# Antibody variants against human NOM1

The target is human nucleolar MIF4G domain-containing protein 1 (NOM1).

Target sequence: KKHVKGLLNRLSEPNMASISGQLEELYMAHSRKDMNDTLTSALMGACVTASAMPSRLMMEHVLLVSILHHTVGIEVGAHFLEAVVRKFDAIYKYGSEGKECDNLFTVIAHLYNFHVVQSLLIFDILKKLIGTFTEKDIELILLMLKNVGFSLRKDDALSLKELITEAQTKASGAGSEFQDQTRIRFMLETMLALKNND

Starting antibody Fv, numbered sequentially along each chain: VH: QVQLVQSGAEVKKPGSSVKVSCKASGGSFDNHAMHWVRQAPGQGLEWIGRIIPVFDVANYNQKFKGRATITADKSTSTAYMELSSLRSEDTAVYYCARDRQYGFTFDIWGQGTLVTVSS VL: QIQLTQSPSSLSASVGDRVTITCSASQSIHYMYWYQQKPGKAPKAWIQYASSLESGVPSRFSGSGSGTDYTLTISSLQPEDFATYYCQQYYRYPLTFGGGTKVEIK

In silico complex, binder last:
Amino acid sequence: KKHVKGLLNRLSEPNMASISGQLEELYMAHSRKDMNDTLTSALMGACVTASAMPSRLMMEHVLLVSILHHTVGIEVGAHFLEAVVRKFDAIYKYGSEGKECDNLFTVIAHLYNFHVVQSLLIFDILKKLIGTFTEKDIELILLMLKNVGFSLRKDDALSLKELITEAQTKASGAGSEFQDQTRIRFMLETMLALKNND
Amino acid sequence: QVQLVQSGAEVKKPGSSVKVSCKASGGSFDNHAMHWVRQAPGQGLEWIGRIIPVFDVANYNQKFKGRATITADKSTSTAYMELSSLRSEDTAVYYCARDRQYGFTFDIWGQGTLVTVSS
Amino acid sequence: QIQLTQSPSSLSASVGDRVTITCSASQSIHYMYWYQQKPGKAPKAWIQYASSLESGVPSRFSGSGSGTDYTLTISSLQPEDFATYYCQQYYRYPLTFGGGTKVEIK
């Protein structure tokens, strides 16, 4: 566990191949379950904190997951994703301090961009947020679209168009519930710009 | 090990509804997708829909939109699929199947529930 | 909806034969998934990510392909391999399966 934490603490783009190679060797020397538990715990501790994590550093940690997912086995990504979704559910229901929810959402976005998860999960998350349609949900929708919007349009433009229609319908029915309509209008503008390739 | 145990076979009349249950044991339920797939006698597999219990989001094959309802009860680790306005062509074995982690193969399948629709 | 066309719909083969099953998607997808089903049984996950064998699948099975064209190959058919094989896409809703390929004893 300390060895895995040490490797993650040193992780950077220039040493990615060396760090991933050393982790692959550990996977060969230990049980897959023990390694998946250890790696996931260390990554969650590094990436899902109350403080903002530098965007490049978070992306490098998630890229490492993607590399091991493809070189060691798909259970690496599956195990990490299970922990991420479980943590998201807890944070979303009970609230969080600082940047935990934002960091977790960004982890999910990177898992999609690095091909560990597919667009259907992202669309399901966005549909949930549009359905509940709180002020927090609108901010999370914006965060996700900023990170993966172009990728979603490339992968499934029709589903994105349907999502935008659902958001427009929900927004038209949400008049007096919101203190400030500006964020709803900004969300819709962002979605329309994304649909129109801008 | 995770197991999925489905409710027993049912015989139904046209126009009625059926609700099939799928209870998970021996593993996590909430944060895995649960799919429903049917197979008519001598025919291939047809996806009905899925639910992600943790998000309480269901998606349906358009063919069944308006007739199919997929739900999950997290407290009992049980998924349900209800199909209304039954017709004779709805006669099939109905399977629940667990998605390992959103976009993987369905790694665990229930034993299947035969639903026969006849007058 | 993404249509998956499996070919052939059925085949007869002898133990020891090399068998190839194809699955063509109506549009490009990222990965193909494969299931094996024996009569009266639920399908079993067989191959994911086009080429990654599920645990317990014999090494005589292989998968390949990308984009729209995918294959499942059995290098030397064994008696326990007589079954129906289905391809599946998980790229867009609705999720769809191929029509199946029944592998029968000659």

All structures and binding changes described here are computational predictions, unconfirmed by measurement.

## 1. VH V54F

Set against the starting antibody, which is the first baseline, the VH V54F design is predicted to bind far more weakly. VH V54, in CDR-H2, rests against target D89. With phenylalanine, the antibody cannot be placed reliably on the target, which suggests that the site lacks room for a rigid aromatic ring. Valine stays.

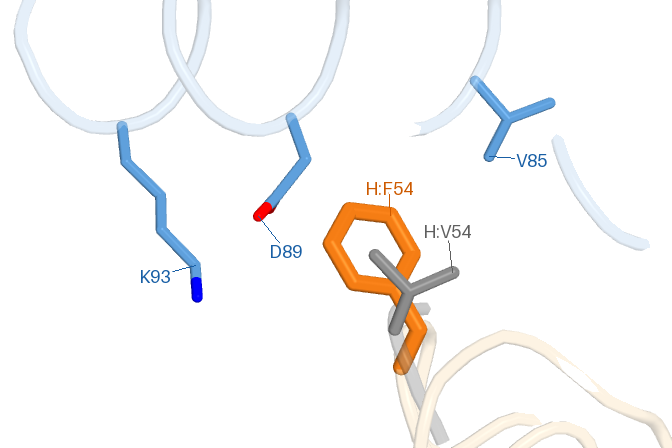
VH V54F with target V85, D89 and K93, showing the old side chain in gray, the new one in orange and target residues in blue. Only one of the repeated predictions is pictured each time, with dashes for its possible hydrogen bonds; the text counts only contacts that most of the models share.

## 2. VL Y49F

With VL Y49F, the predicted strength of the interaction is essentially undisturbed. The baseline's CDR-L2 tyrosine hydrogen-bonds to target H69 and lies against target H69 and I74. Phenylalanine, lacking the hydroxyl, keeps only the I74 contact, so the hydrogen bond appears to add little. The mutation is not retained.

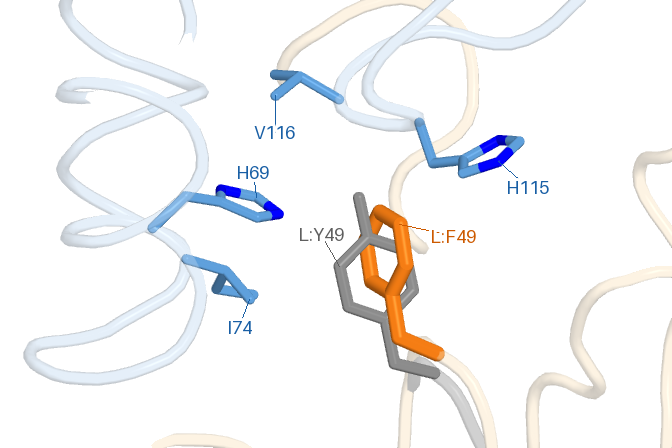
VL Y49F with target H69, I74, H115 and V116.

## 3. VH V54I

Relative to the baseline, VH V54I is expected to benefit binding. Isoleucine preserves the contact with target D89 and also reaches target V85, although VH Y102 loses touch with target L81. A modest aliphatic extension plausibly covers more nonpolar surface without the bulk of phenylalanine. This design becomes the baseline.

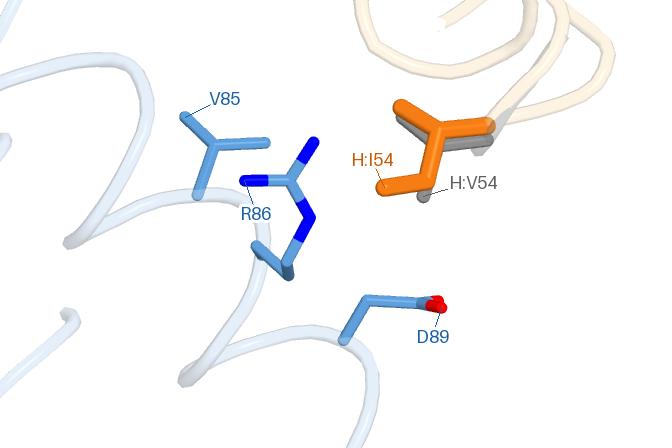
VH V54I with target V85, R86 and D89.

## 4. VH F55V

The antibody carrying VH F55V falls far short of the baseline in predicted binding. VH F55, in CDR-H2, nestles among target V85, F88, I125 and K128, a largely hydrophobic patch. The valine design has no dependable binding arrangement, perhaps because so short a side chain cannot span that patch. Phenylalanine stays.

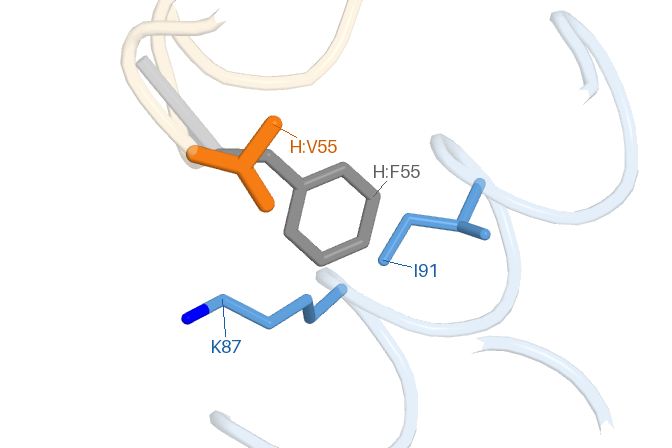
VH F55V with target K87 and I91, the previous antibody superimposed on the new pose.

## 5. VH F104V

When the VH F104V design is compared with the baseline, its computed binding is about the same. In CDR-H3, VH F104 contacts target H69 and A78, whereas valine only grazes target I74. Among other shifts, VH H32 gains a hydrogen bond to target E82, and VH F55 loses contact with target F88 and K128. The ring at VH 104 seems dispensable, but the baseline is unchanged.

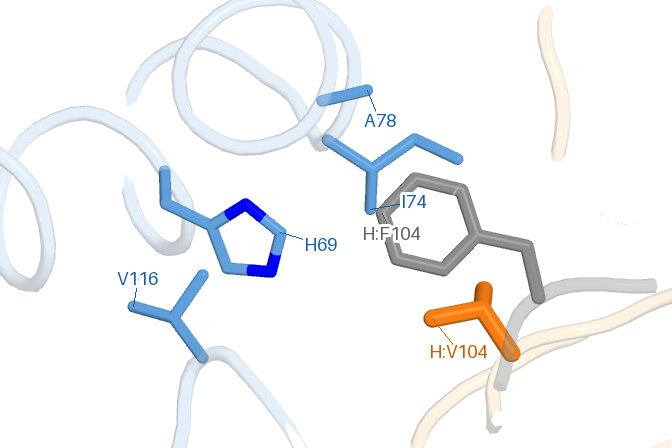
VH F104V with target H69, I74, A78 and V116.

## 6. VH F55Y

Owing to VH F55Y, the modelled interaction is severely undermined. Tyrosine adds only a hydroxyl to the ring that meets target V85, F88, I125 and K128, yet no trustworthy complex emerges. That hydroxyl may be crowded, or buried without a polar partner. Together with the valine result, this suggests that the patch needs both the size and the nonpolar character of phenylalanine, which remains.

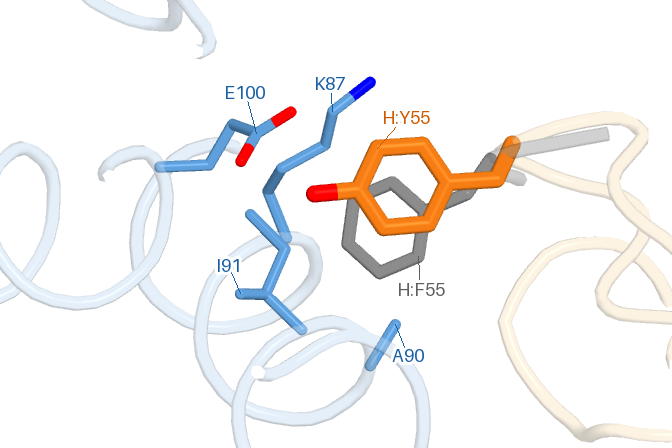
VH F55Y with target K87, A90, I91 and E100, the previous antibody superimposed on the new pose.

## 7. VH F104S

VH F104S is predicted to be slightly beneficial relative to the baseline. Serine gives up the ring's contacts with target H69 and A78 and makes no lasting ones of its own. In CDR-H1, however, VH N31 and H32 gain hydrogen bonds to target R86 and E82, respectively. Any benefit is probably indirect, perhaps because a small residue lets the loops settle differently. The mutation is carried forward.

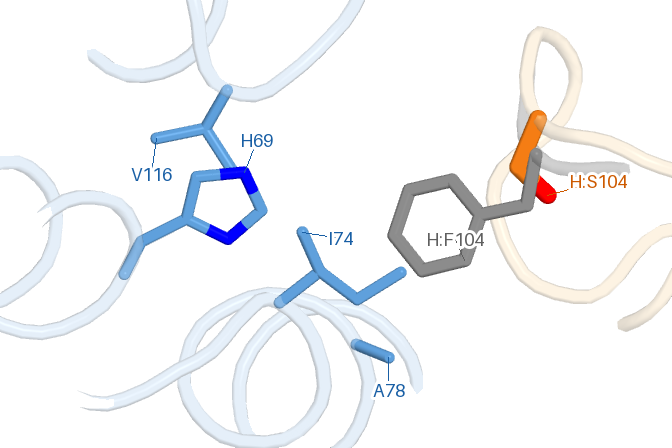
VH F104S with target H69, I74, A78 and V116.

## 8. VH S28L + VL Y33T

Carrying VH S28L + VL Y33T, the antibody slightly underperforms the baseline in computed binding. In CDR-H1, leucine leans on target R86, which serine only brushes. In CDR-L1, threonine forfeits the tyrosine's hydrogen bond to target Q118. Elsewhere, VH D30 gains a salt bridge to target R86 while VH R100 loses its bridge to target E82. The polar losses may outweigh the gains, but the mutations' effects cannot be separated, and neither is kept.

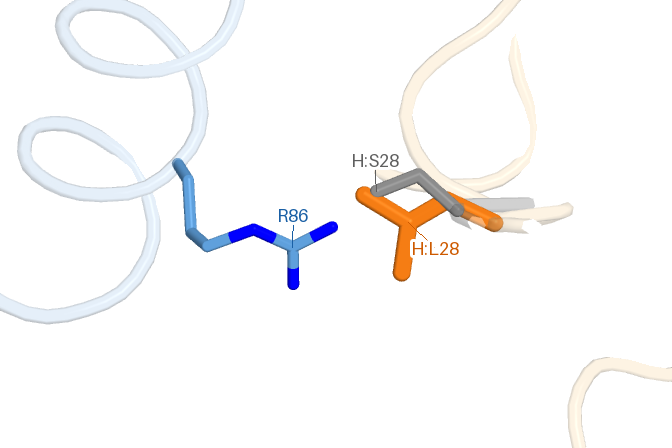
VH S28L with target R86.

## 9. VH S28E + VH R100T

Set beside the baseline, the VH S28E + VH R100T design is practically indistinguishable in predicted binding. The new glutamate forms a salt bridge with target R86 but also approaches the negatively charged target E82. In CDR-H3, threonine surrenders the arginine's salt bridges to target E75 and E82. These electrostatic changes may cancel, or each may be small. The baseline stands.

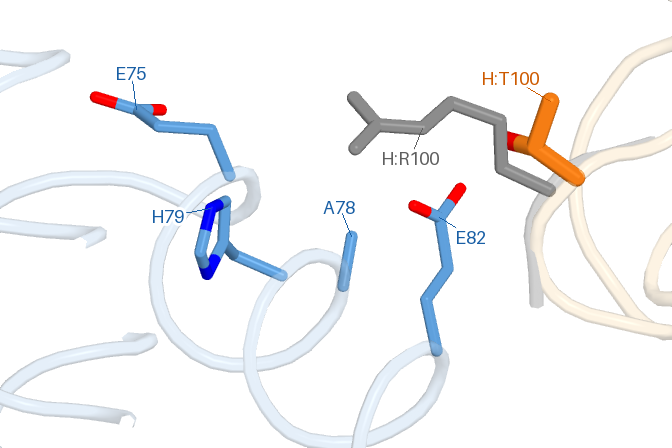
VH R100T with target E75, A78, H79 and E82.

## 10. VH N31W + VH Q101S

After VH N31W + VH Q101S, the expected strength of the interaction is little changed. Tryptophan replaces asparagine's hydrogen bonds to target R86 and the E82 backbone with packing across target L81, E82 and R86, plus its own hydrogen bond to E82. In CDR-H3, the shorter serine still touches target A78 but no longer reaches L81. VH H32 also lets go of target E82, so the broad ring may merely offset losses nearby. The pair is set aside.

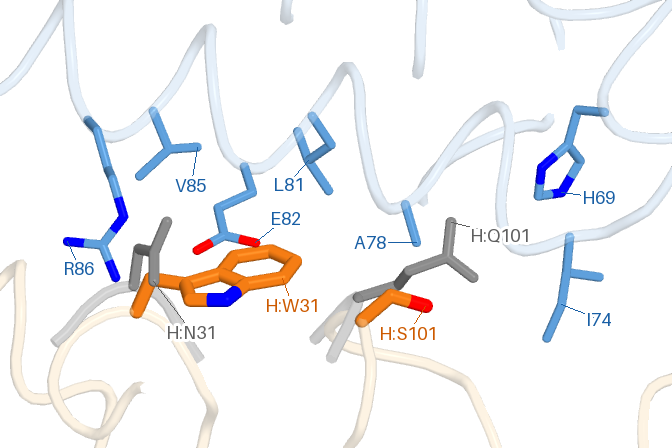
VH N31W + VH Q101S with target H69, I74, A78, L81, E82, V85 and R86.

## 11. VH S28N + VH N31V

Relative to the baseline, VH S28N + VH N31V is computed to help binding slightly. VH N28 hydrogen-bonds to target R86, which serine scarcely reaches. VH V31 trades asparagine's hydrogen bonds for packing against target E82 and R86, and VH D30 gains a salt bridge to that arginine. CDR-H1 may now suit both the charged tip and the aliphatic stem of target R86, although neither mutation can be credited alone. Both enter the baseline.

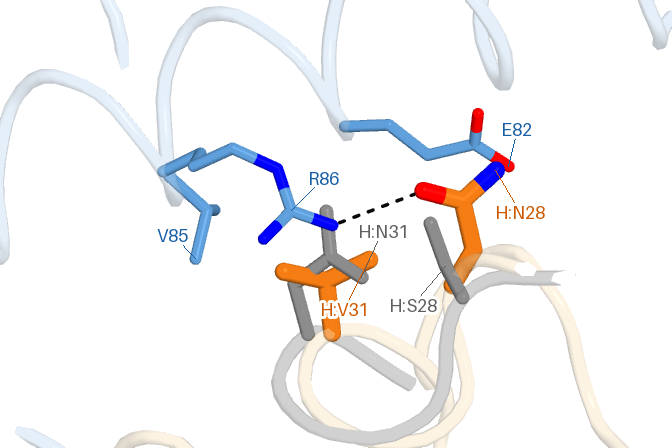
VH S28N + VH N31V with target E82, V85 and R86.

## 12. VH V57I + VH Q101I

The antibody bearing VH V57I + VH Q101I is predicted to outperform the baseline. In CDR-H2, VH I57 lies against target D124 and K128 as valine does, while neighbouring VH D56 gains a backbone hydrogen bond to target K128. VH I101 loses glutamine's hydrogen bond to the target V116 backbone, keeps target A78 and L81, and adds target H69. A nonpolar side chain plausibly suits this mostly hydrophobic surface, but the gain can be assigned only to the pair. Both are carried forward.

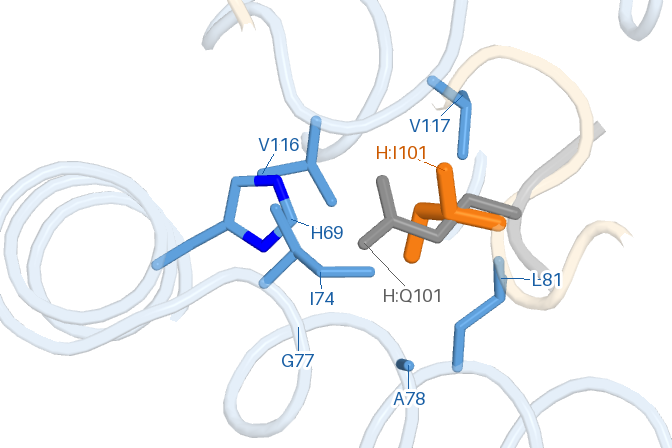
VH Q101I with target H69, I74, G77, A78, L81, V116 and V117.

## 13. VH V31K + VH S104L

Weighed against the baseline, the VH V31K + VH S104L design has far inferior predicted binding. Lysine loses valine's contact with target E82 and brings a positive charge beside target R86, whose bonds to VH N28 and D30 disappear. Leucine only skims target A78, much as serine skims target I74. Charge repulsion is the likelier cause, though a contribution from leucine cannot be excluded. Neither mutation is retained.

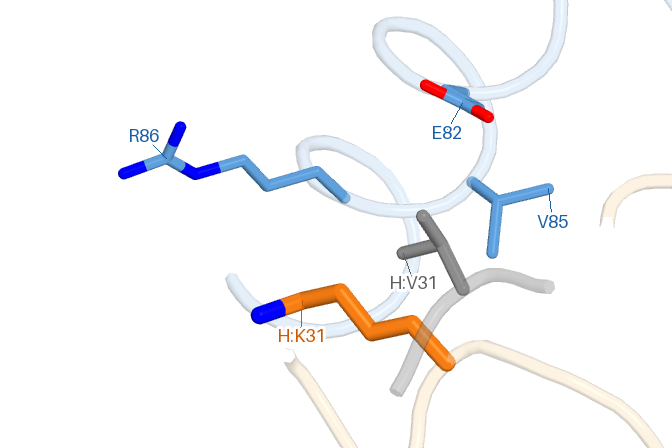
VH V31K with target E82, V85 and R86.

## 14. VH I57Y

With VH I57Y, the modelled interaction remains about as strong as the baseline's. Tyrosine maintains the contacts with target D124 and K128 and extends to target K127. Meanwhile, VH D56 and N59 lose their hydrogen bonds to target K128 and D124, and VH I101 parts from target H69. The added surface may simply balance those losses. Isoleucine stays.

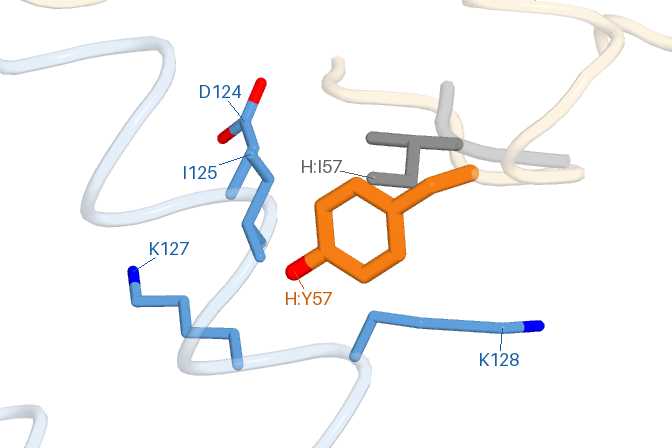
VH I57Y with target D124, I125, K127 and K128.

## The final design and what NOM1 favors

The best of the series is design 12: VH: QVQLVQSGAEVKKPGSSVKVSCKASGGNFDVHAMHWVRQAPGQGLEWIGRIIPIFDIANYNQKFKGRATITADKSTSTAYMELSSLRSEDTAVYYCARDRIYGSTFDIWGQGTLVTVSS VL: QIQLTQSPSSLSASVGDRVTITCSASQSIHYMYWYQQKPGKAPKAWIQYASSLESGVPSRFSGSGSGTDYTLTISSLQPEDFATYYCQQYYRYPLTFGGGTKVEIK

It carries S28N + N31V + V54I + V57I + Q101I + F104S, all in VH. Its interface is modelled with confidence, and it is predicted to bind far better than the starting antibody.

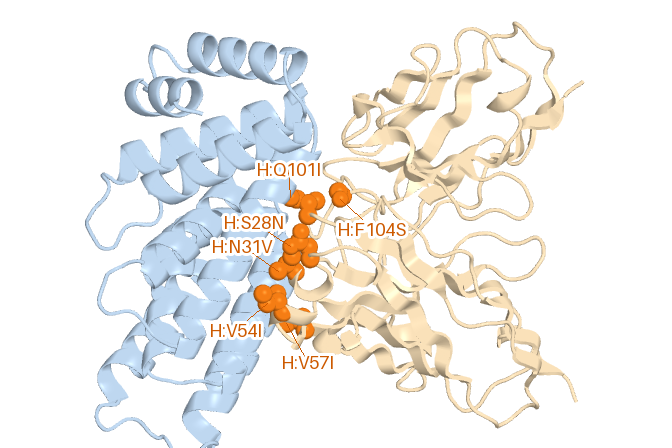
The whole final complex, with the target pale blue, the antibody pale orange and side chains that differ from the start as orange spheres.

The predictions favor closely fitted nonpolar side chains against the target's helices. CDR-H2 appears especially demanding, with isoleucine preferred at VH 54, beside target V85 and D89, and phenylalanine at VH 55, against target V85 and I125. Isoleucines at VH 57 and 101 are favored as a pair, the latter covering target H69, A78 and L81, although VH 57 also accepts tyrosine. At VH 104, a small serine is slightly preferred to phenylalanine.

Polar contacts surround this packing. Near target E82 and R86, the favored combination is a neutral hydrogen-bonding residue at VH 28 and a small nonpolar one at VH 31, alongside VH D30 and H32. VH R50, VH N59 and VL Y93 engage target D124, and CDR-L3 meets target D155 and D156, though no design mutates these partners.

The predictions argue against an aromatic ring at VH 54 and against shrinking or hydroxylating VH F55. More tentatively, since the evidence comes from paired mutations, they discourage removing the VL Y33 hydrogen bond to target Q118 or placing a positive charge at VH 31, next to target R86.